How does a small helical protein hold on to a surface that mixes greasy side chains with charged and polar ones? Covering hydrophobic groups is favorable, but covering a polar group strips away its water, a cost that needs repaying with a hydrogen bond or salt bridge. That is the problem posed by this largely helical site on the Brucella ribonuclease VapC.

Target sequence: MYIDASAIVAIIIDEQDAAHLLTKLKQSAKPIYYSPVTFFEASVSIARQYANDTVGPQAPIAPEHIQNAQRLVEQLLKTLNAREVTVAAKTGRIAVETAATYGKVVAHPARLNMGDCFVYACTKELRIPLLCKGNDFPQTDIELA

Our starting minibinder, 85 residues long: SRRRRRLRRALRGMSDAEALSYLRSLLIRVVIGGDEEALEEFEEAAEILAESPDPEFRRKLRRIIRAAEDELGVDFAEILEEDDD

Here is the predicted structure of the unmutated complex.
């Protein structure tokens, strides 16, 4: 399965679905995949949460929060034996098509942002299900884990 | 011990949210990775973090410890100083 940043964030921050997501990861007999885009999104999203909790939702993120979040994401991916996939030119073309079909920029109910469009593209290229949280990806045709 | 003093220093350099995420990362290493050294560090980190008097922080810490008890089938009651003698 491909692990989305929303699942990584939920696991590390202990959001409501963390236990459910960990169970799916434990039960997976197949490799866990991610991309550099997912790594970036998870790290910055976790750091945003640390800044929100420390100084407030509009405060700038301290570099230390990003560094600490990055280390936790790296450790999780290592523990999962996760495999990084390459984001190539073909991936970019599929991501653009995804934005036109499901993107926030076209006001689709799925509201996929740039990172989500790349996750969709990677997942489709690999023909694997997506592990994620929230209601955005379920409003697309993607296979969910 | 030298490991415990180093760990305490590292945890004191973190915000409360960062410290709780660190503790969860140790639990994940045990549950998913089977890392026995991470279990020892989890117990030490939880003991250090239990020193906080902040009720909200202690509530979040308790949630992580309960998850660990559920996943591992062990009792960490002495870490949670809420039991009266």
């Amino acid at each position: 399965m491909y692990i989305d940043a929303s699942a990584i964030v939920a696991i590390i921050i202990d959001e409501q679905d963390a236990a459910h997501l960990l169970t799916k990861l434990k039960q997976s007999a197949k490799p866990i995949y991610y991309s550099p885009v997912t790594f970036f999104e998870a790290s910055v999203s976790i750091a945003r949460q640390y800044a929100n909790d420390t100084v407030g939702p509009q405060a700038p993120i301290a570099p230390e929060h990003i560094q600490n979040a990055q280390r936790l994401v790296e450790q999780l991916l290592k523990t999962l034996n996760a495999r990084e996939v390459t984001v190539a030119a073909k991936t970019g073309r599929i991501a653009v098509e995804t934005a036109a079909t499901y993107g926030k920029v076209v006001a689709h109910p799925a509201r996929l942002n740039m990172g989500d469009c790349f996750v969709y593209a990677c997942t489709k290229e690999l023909r694997i299900p997506l592990l994620c949280k929230g209601n955005d990806f379920p409003q697309t045709d993607i296979e969910l884990a | 011990s030298r490991r415990r003093r180093r760990l305490r220093r590292a945890l004191r350099g973190m915000s409360d949210a960062e410290a709780l995420s660190y503790l969860r990362s140790l639990l994940i290493r045990v549950v998913i990775g089977g890392d026995e050294e991470a279990l020892e560090e989890f117990e030490e980190a939880a003991e250090i973090l239990a020193e906080s008097p902040d009720p909200e922080f202690r509530r979040k810490l308790r949630r992580i410890i309960r998850a660990a008890e559920d996943e591992l089938g062990v009792d960490f009651a002495e870490i949670l100083e809420e039991d009266d003698d």

The binder lays its second helix across the site, from Ala17 and Glu18 beside target Tyr50 to Ile32 beside target Leu22 and Thr79. Each mutant is built on, and compared with, the best design so far, called the reference. All structures and binding changes here are computed predictions, not observations.

Claim: the Leu26Tyr, Glu71Met mutant and the reference are predicted to bind about equally. True or false?

Result: False; the mutant is predicted to bind better and becomes the reference. In helix 4, Glu71 gives up a salt bridge to target Lys26, and Met71 only grazes target Ala19. Binder position 26, in helix 2, makes no lasting contact either way. These contacts don't explain the gain.

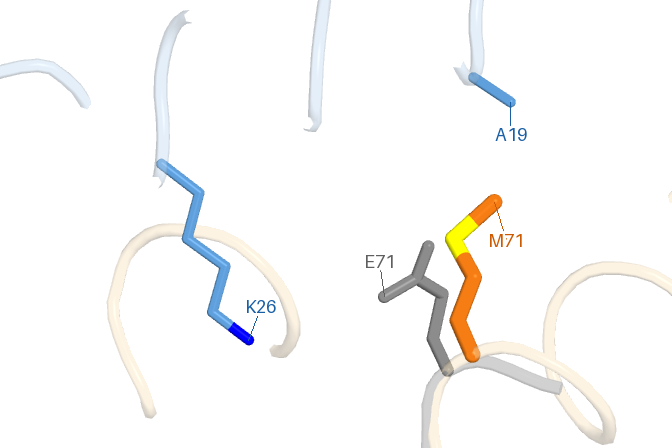
Glu71Met near target Ala19 and Lys26, with the old side chain gray, the new one orange and target residues blue. Throughout, dashed lines are the polar contacts of just the one model drawn; some don't hold up in repeat predictions, and the text doesn't count them.

Is the Ala17Asn, Glu18Val, Arg24Lys, Arg29Gln mutant a poorer predicted binder than the reference?

Result: Yes, far poorer. All four edits lie in helix 2. Asn17 adds a hydrogen bond to target Asp53, but Val18 cannot keep glutamate's bonds to target His65 and Asn68. Lys24 drops the salt bridge to target Asp14, and Gln29 leaves target Thr79. The losses seem to outweigh the one new partner.

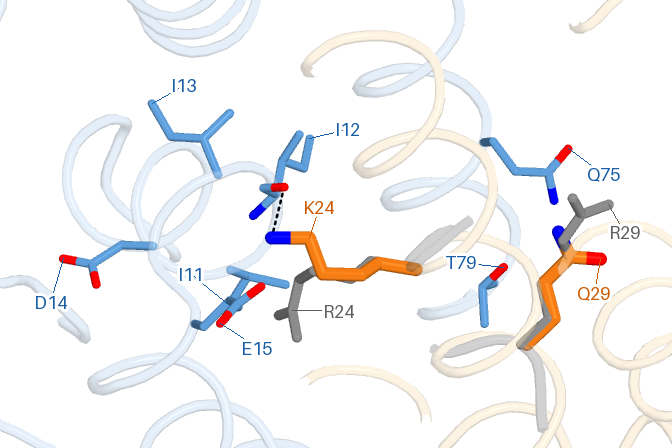
Arg24Lys and Arg29Gln with target Ile11, Ile12, Asp14, Gln75 and Thr79.

Do Ala17Asp and Arg24Gly cost us any predicted binding?

Result: Yes, a great deal, and no reliable bound structure emerges. Glycine removes the side chain that reached target Asp14 and tends to destabilize helices. Asp17 could also bring negative charge close to target Asp53.

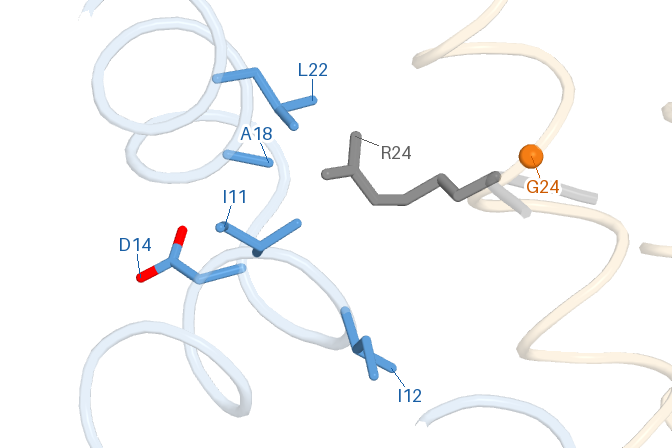
Arg24Gly with target Ile11, Ile12 and Asp14.

Would Ile28Leu and Val31Gln tighten or loosen the modelled grip?

Result: Loosen it, greatly. Further along helix 2, Ile28 rests against target Ile11 and Leu22, while leucine keeps only Leu22. Gln31, like valine, just brushes target Lys26. Binder Arg24 also loses its salt bridge, so a small change of shape may be shifting the helix.

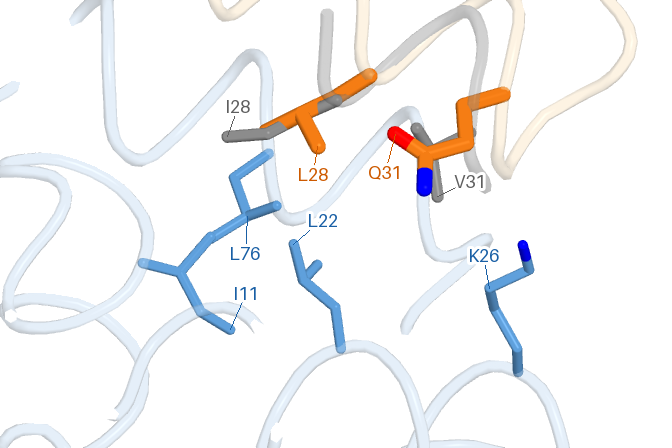
Ile28Leu and Val31Gln with target Ile11, Leu22, Lys26 and Leu76.

How do Glu18Ser, Arg29Lys, Val31Ala and Ile64Leu alter the predicted interaction?

Result: It is greatly diminished, with no trustworthy complex to inspect. Serine is probably too short to replace Glu18's bonds to target His65 and Asn68. Arg29 had leaned on target Gln75 and Thr79, whereas Val31 and helix 4's Ile64 were marginal contacts. No single edit can be blamed.

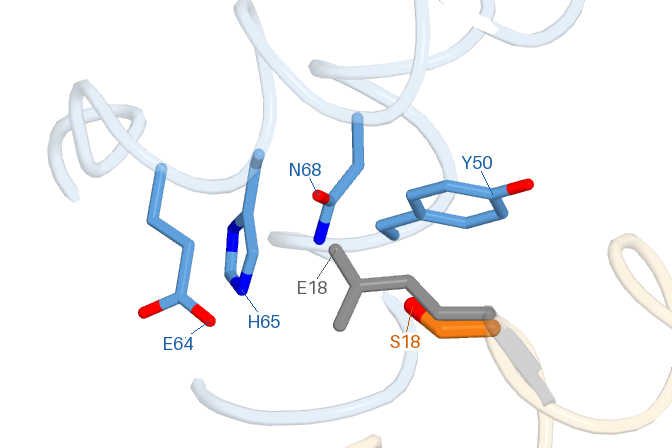
Glu18Ser with target Tyr50, His65 and Asn68.

Claim: the Arg24Pro, Arg29Lys, Ile32Leu, Ile64Arg mutant matches the reference in predicted binding. True or false?

Result: False; it is predicted to bind far worse, and its placement is uncertain. Proline is the natural suspect, since it interrupts backbone hydrogen bonding in the middle of the binding helix. Leu32 may also disturb the fit isoleucine had against target Leu22, Lys26 and Thr79.

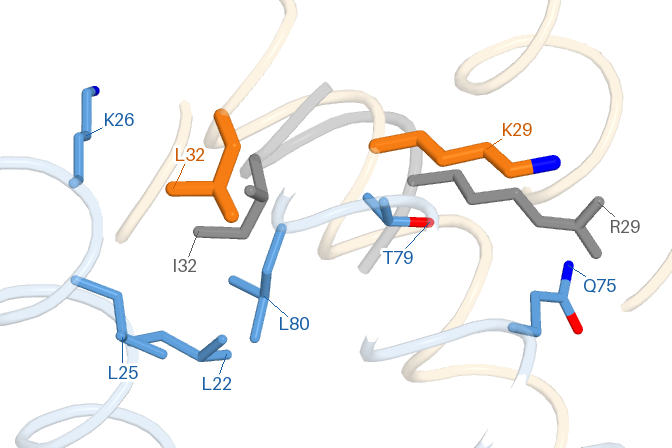
Ile32Leu and Arg29Lys with target Leu22, Lys26, Gln75 and Thr79.

Is the Ser21Val, Gly33Ser mutant expected to be a poorer binder?

Result: Yes, much poorer. Ser21, in helix 2, hydrogen-bonds to target Tyr50 and the backbone of target Ile12. Valine touches target Leu72 instead but has no hydroxyl, plausibly leaving those polar partners unsatisfied. At the helix's far end, Ser33 loses glycine's faint contact with target Thr79.

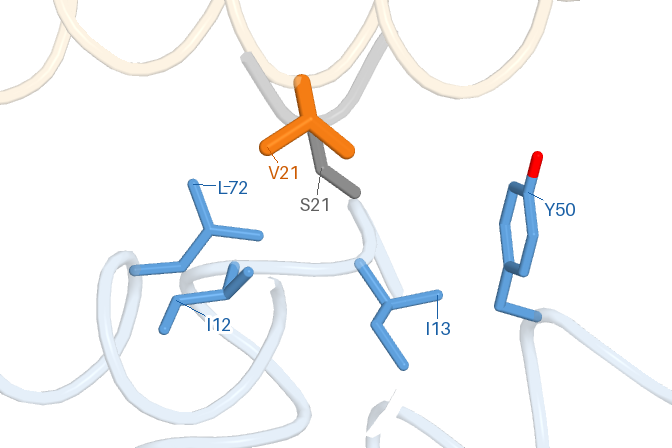
Ser21Val with target Ile12, Tyr50 and Leu72.

Is there a predicted binding cost to Ala17Val, Arg29Leu, Ile32Ser and Gly33Ser?

Result: Yes, a large one, and the binder finds no convincing position. Small, polar Ser32 would give up isoleucine's hydrophobic contact with target Leu22. That is a likely contributor, though the edits facing target Tyr50, Gln75 and Thr79 could matter too.

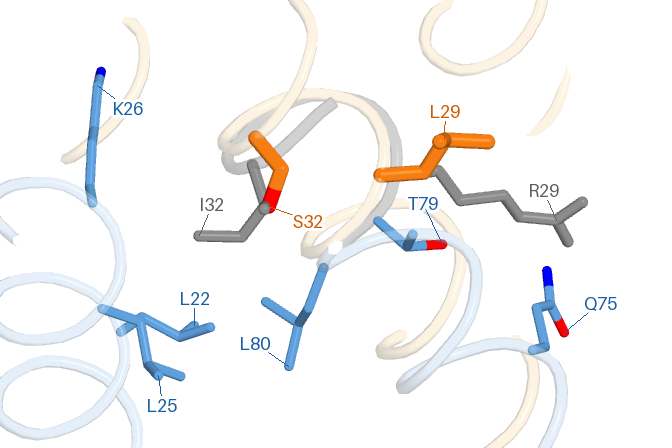
Ile32Ser and Arg29Leu with target Leu22, Lys26, Gln75 and Thr79.

Would Glu18Gly, Tyr22Phe, Ile28Leu and Ile64Gln tighten or loosen the computed hold?

Result: Loosen it, by a lot. This time Leu28 keeps both target Ile11 and Leu22, and Phe22 skims target Leu72 as tyrosine did. Gln64 loses only a faint contact. Gly18 looks more costly, losing both hydrogen bonds and most contact with target Tyr50.

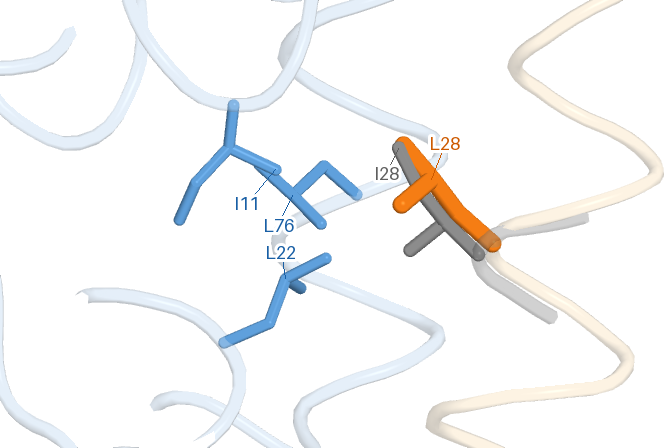
Ile28Leu with target Ile11, Leu22 and Leu76.

What do Tyr22Val, Arg24Met, Ser25Met and Arg29Met do to the predicted interaction?

Result: They enhance it, and this mutant becomes the reference. In mid-helix 2, Ser25 hardly reached target Leu72, but Met25 nestles against target Ile12, Leu72, Gln75 and Leu76. Met24 stays against target Asp14 without a salt bridge, Met29 keeps target Gln75, and Val22 remains peripheral.

Binder Ile28, Ile64 and Met71 also gain contacts, with target Leu76, Asp14 and Leu22 respectively. Covering the hydrophobic patch with a long, flexible side chain at 25 is an attractive explanation, but the four edits share the credit.

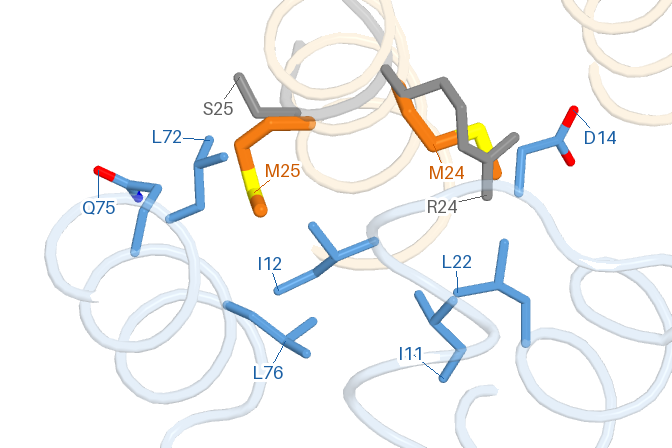
Arg24Met and Ser25Met with target Ile12, Asp14, Leu72, Gln75 and Leu76.

Claim: Ala17Arg with Ile64Val leaves predicted binding about equal. True or false?

Result: False; it is predicted to bind worse. Arg17 forms a salt bridge with target Asp53 and a hydrogen bond to the backbone of target Ile13. But Val64 withdraws from target Asp14, as does binder Met24, and Arg63 in helix 4 loses its salt bridge to that aspartate. Gains at one spot apparently fail to cover losses at another.

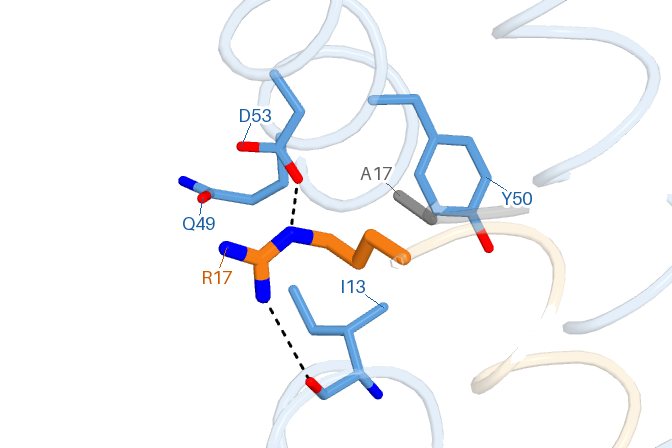
Ala17Arg with target Ile13, Gln49, Tyr50 and Asp53.

Is the Met14Leu, Ala17Ser, Met25Leu, Ile28Val mutant a poorer binder in the model?

Result: No, it is predicted to be about equivalent, and the reference stays. Leu14, in a binder loop, just grazes target Asn68, while Ser17 adds a hydrogen bond to target Asp53. Leu25 and Val28 lose target Ile12 and Ile11 respectively but still cover its leucines. Smaller hydrophobic residues seem tolerable here, perhaps helped by the new bond.

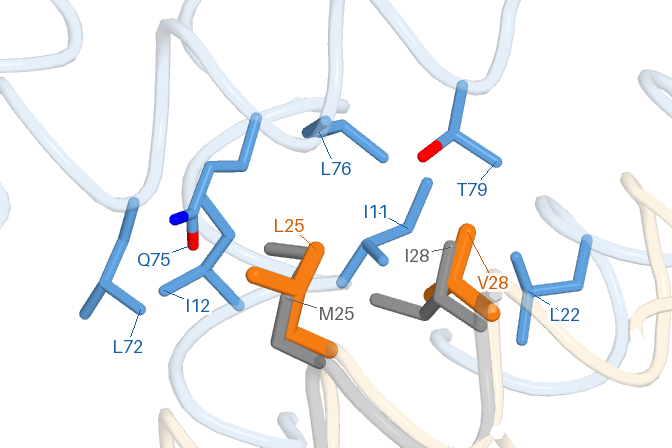
Met25Leu and Ile28Val with target Ile11, Ile12, Leu22, Leu72 and Leu76.

Do Glu18Lys, Met24Leu, Ile28Leu and Ile64Met cost us anything in computed binding?

Result: Yes, the predicted loss is large, and no dependable complex forms. Lys18 reverses the charge of a residue bonded to target Asn68. The other edits reshape side chains lying against target Asp14 and the hydrophobic patch, so the cause remains open.

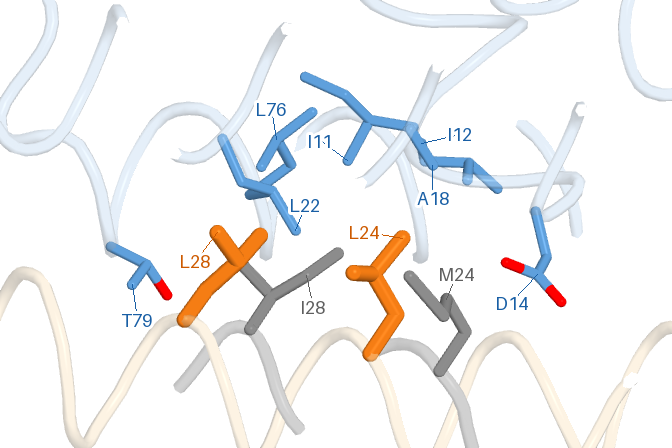
Ile28Leu and Met24Leu with target Ile11, Asp14, Leu22 and Leu76.

Should we expect Glu18Gln, Ser21Ala, Ile28Val and Ile64Thr to tighten or loosen the grip?

Result: The prediction is a much looser grip. Gln18 loses target Asn68, and Ala21 loses both of serine's hydrogen bonds. Thr64 bonds to target Asp14, but binder Arg63 loses its salt bridge there. Since Val28 was tolerated earlier, suspicion falls on the missing polar links.

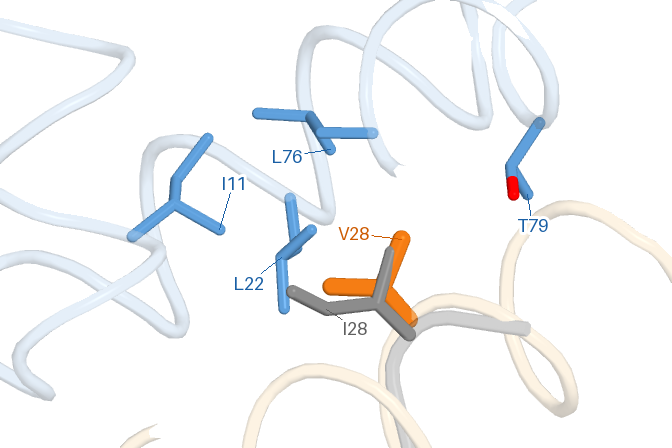
Ile28Val with target Ile11, Leu22, Leu76 and Thr79.

How do Ser15Asp and Ser21Lys change the modelled interaction?

Result: They diminish it sharply. Asp15, in the loop before helix 2, gains a hydrogen bond to target Tyr50. Lys21 loses serine's bonds to target Tyr50 and Ile12 and lies against target Leu72. A long, charged side chain probably cannot occupy the hydroxyl's niche.

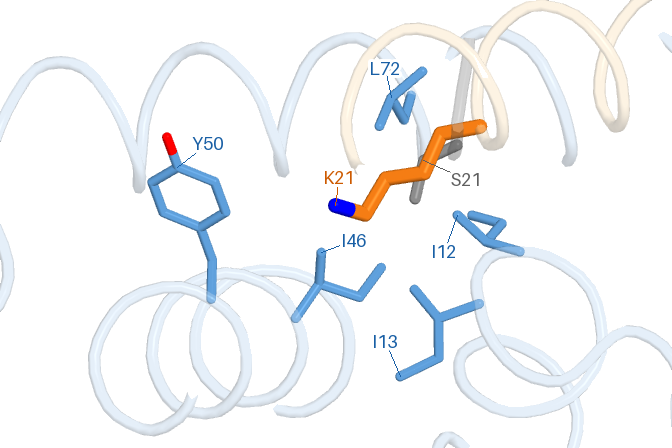
Ser21Lys with target Ile12, Tyr50 and Leu72.

Claim: the Ser15Ala, Ala17Glu, Glu18Arg, Ile64Tyr mutant is computed to bind about as well as the reference. True or false?

Result: False; predicted binding is far worse. Glu17 sits close to target Asp53, where like charges should repel, and Arg18 loses target Asn68. Tyr64 moves from target Asp14 to Glu15, while Ala15 makes no stable contact.

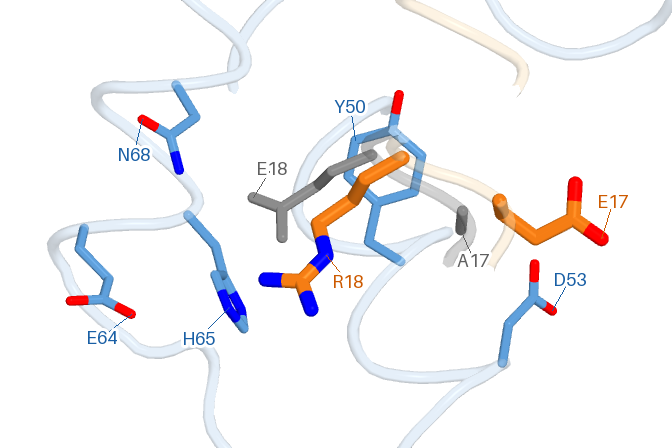
Glu18Arg and Ala17Glu with target Tyr50, Asp53 and Asn68.

Is the Glu18Arg, Arg63Leu mutant predicted to be a poorer binder?

Result: Yes, poorer. Arg18 still touches target Tyr50 and Asn68, but loses the hydrogen bond and approaches the positive charge of target Arg71. Leu63 gives up arginine's salt bridge and backbone hydrogen bond to target Asp14. Both edits plausibly worsen the charge match.

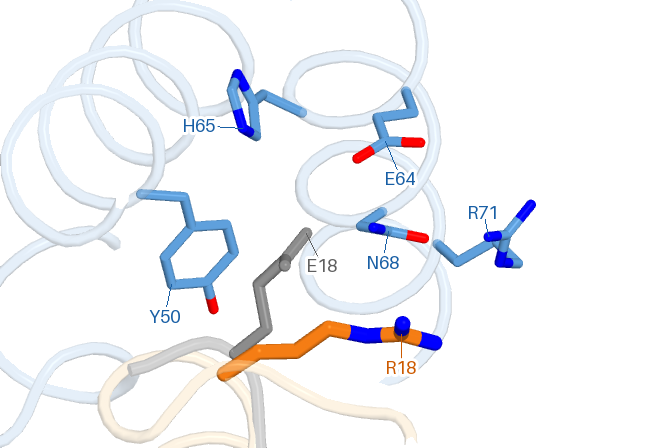
Glu18Arg with target Tyr50, Asn68 and Arg71.

Do Glu18Tyr and Met25Trp carry a cost in predicted binding?

Result: Yes, the model shows a loss. Tyr18 trades the hydrogen bond to target Asn68 for one to target Arg71 and reaches target Leu72. Trp25, though larger than methionine, loses target Ile12 and Leu76. Its rigid rings may follow this surface less well.

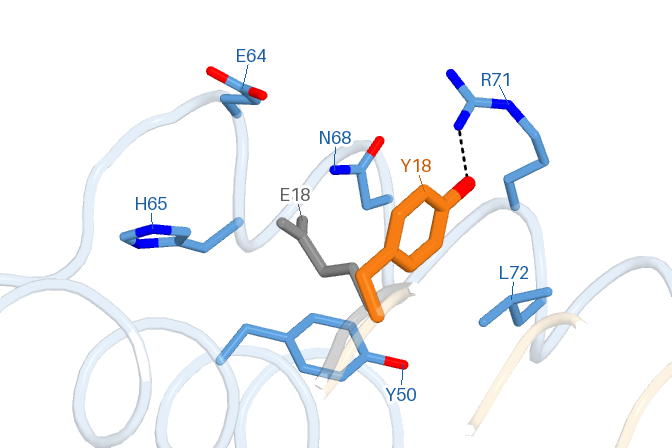
Glu18Tyr with target Tyr50, Asn68, Arg71 and Leu72.

Would Ser15Tyr and Ser21Val tighten or loosen the predicted grip?

Result: Loosen it, markedly. Tyr15 only brushes target Tyr50. Val21 lies against target Ile12 and Leu72 but sacrifices serine's hydrogen bonds, and binder Glu18 lets go of target Asn68. Again, hydrophobic contact seems a poor replacement for the hydroxyl.

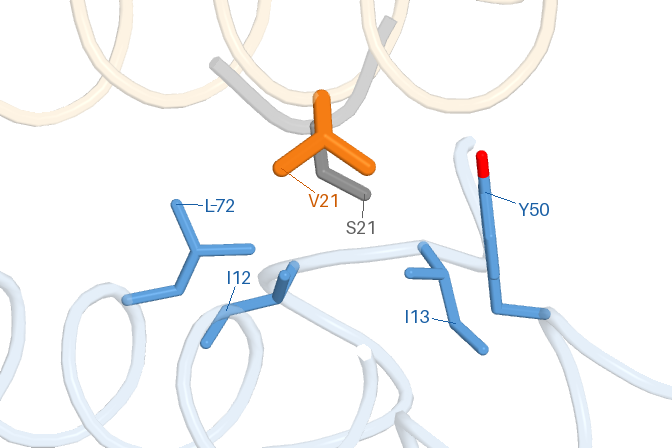
Ser21Val with target Ile12, Tyr50 and Leu72.

The best design overall carries Tyr22Val, Arg24Met, Ser25Met, Leu26Tyr, Arg29Met and Glu71Met. It is predicted to bind far better than the start, with a confidently modelled interface.

Final sequence: SRRRRRLRRALRGMSDAEALSVLMMYLIMVVIGGDEEALEEFEEAAEILAESPDPEFRRKLRRIIRAAEDMLGVDFAEILEEDDD

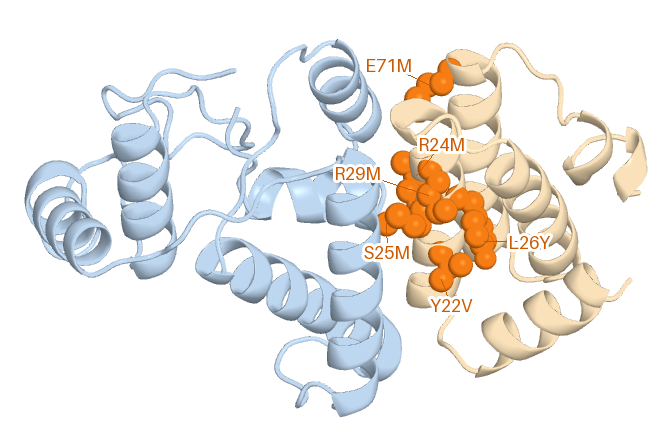
The whole final complex, with the target pale blue, the binder pale orange and side chains that differ from the start as orange spheres.

So what does this target want? The edits always came in groups, so each preference is an inference. At the start of helix 2, the predictions favor a small residue at 17 beside target Asp53, glutamate at 18 for target Asn68, and serine at 21 bridging target Tyr50 and the Ile12 backbone. Every mutant that replaces Glu18 or Ser21 fares worse.

Further along, they favor hydrophobic side chains: methionine or perhaps leucine at 25, isoleucine or perhaps valine at 28, and isoleucine at 32, together covering target Leu22, Leu72, Leu76 and Leu80. Methionines at 24 and 29 fit alongside. From helix 4, Arg63 and Ile64 meet target Asp14, and Met71 rests on target Ala19 and Leu22.

The predictions argue against acidic residues at 17, basic ones at 18, glycine or proline at 24, and leucine at 28. Above all, they favor covering the hydrophobic patch while keeping the neighboring hydrogen bonds intact.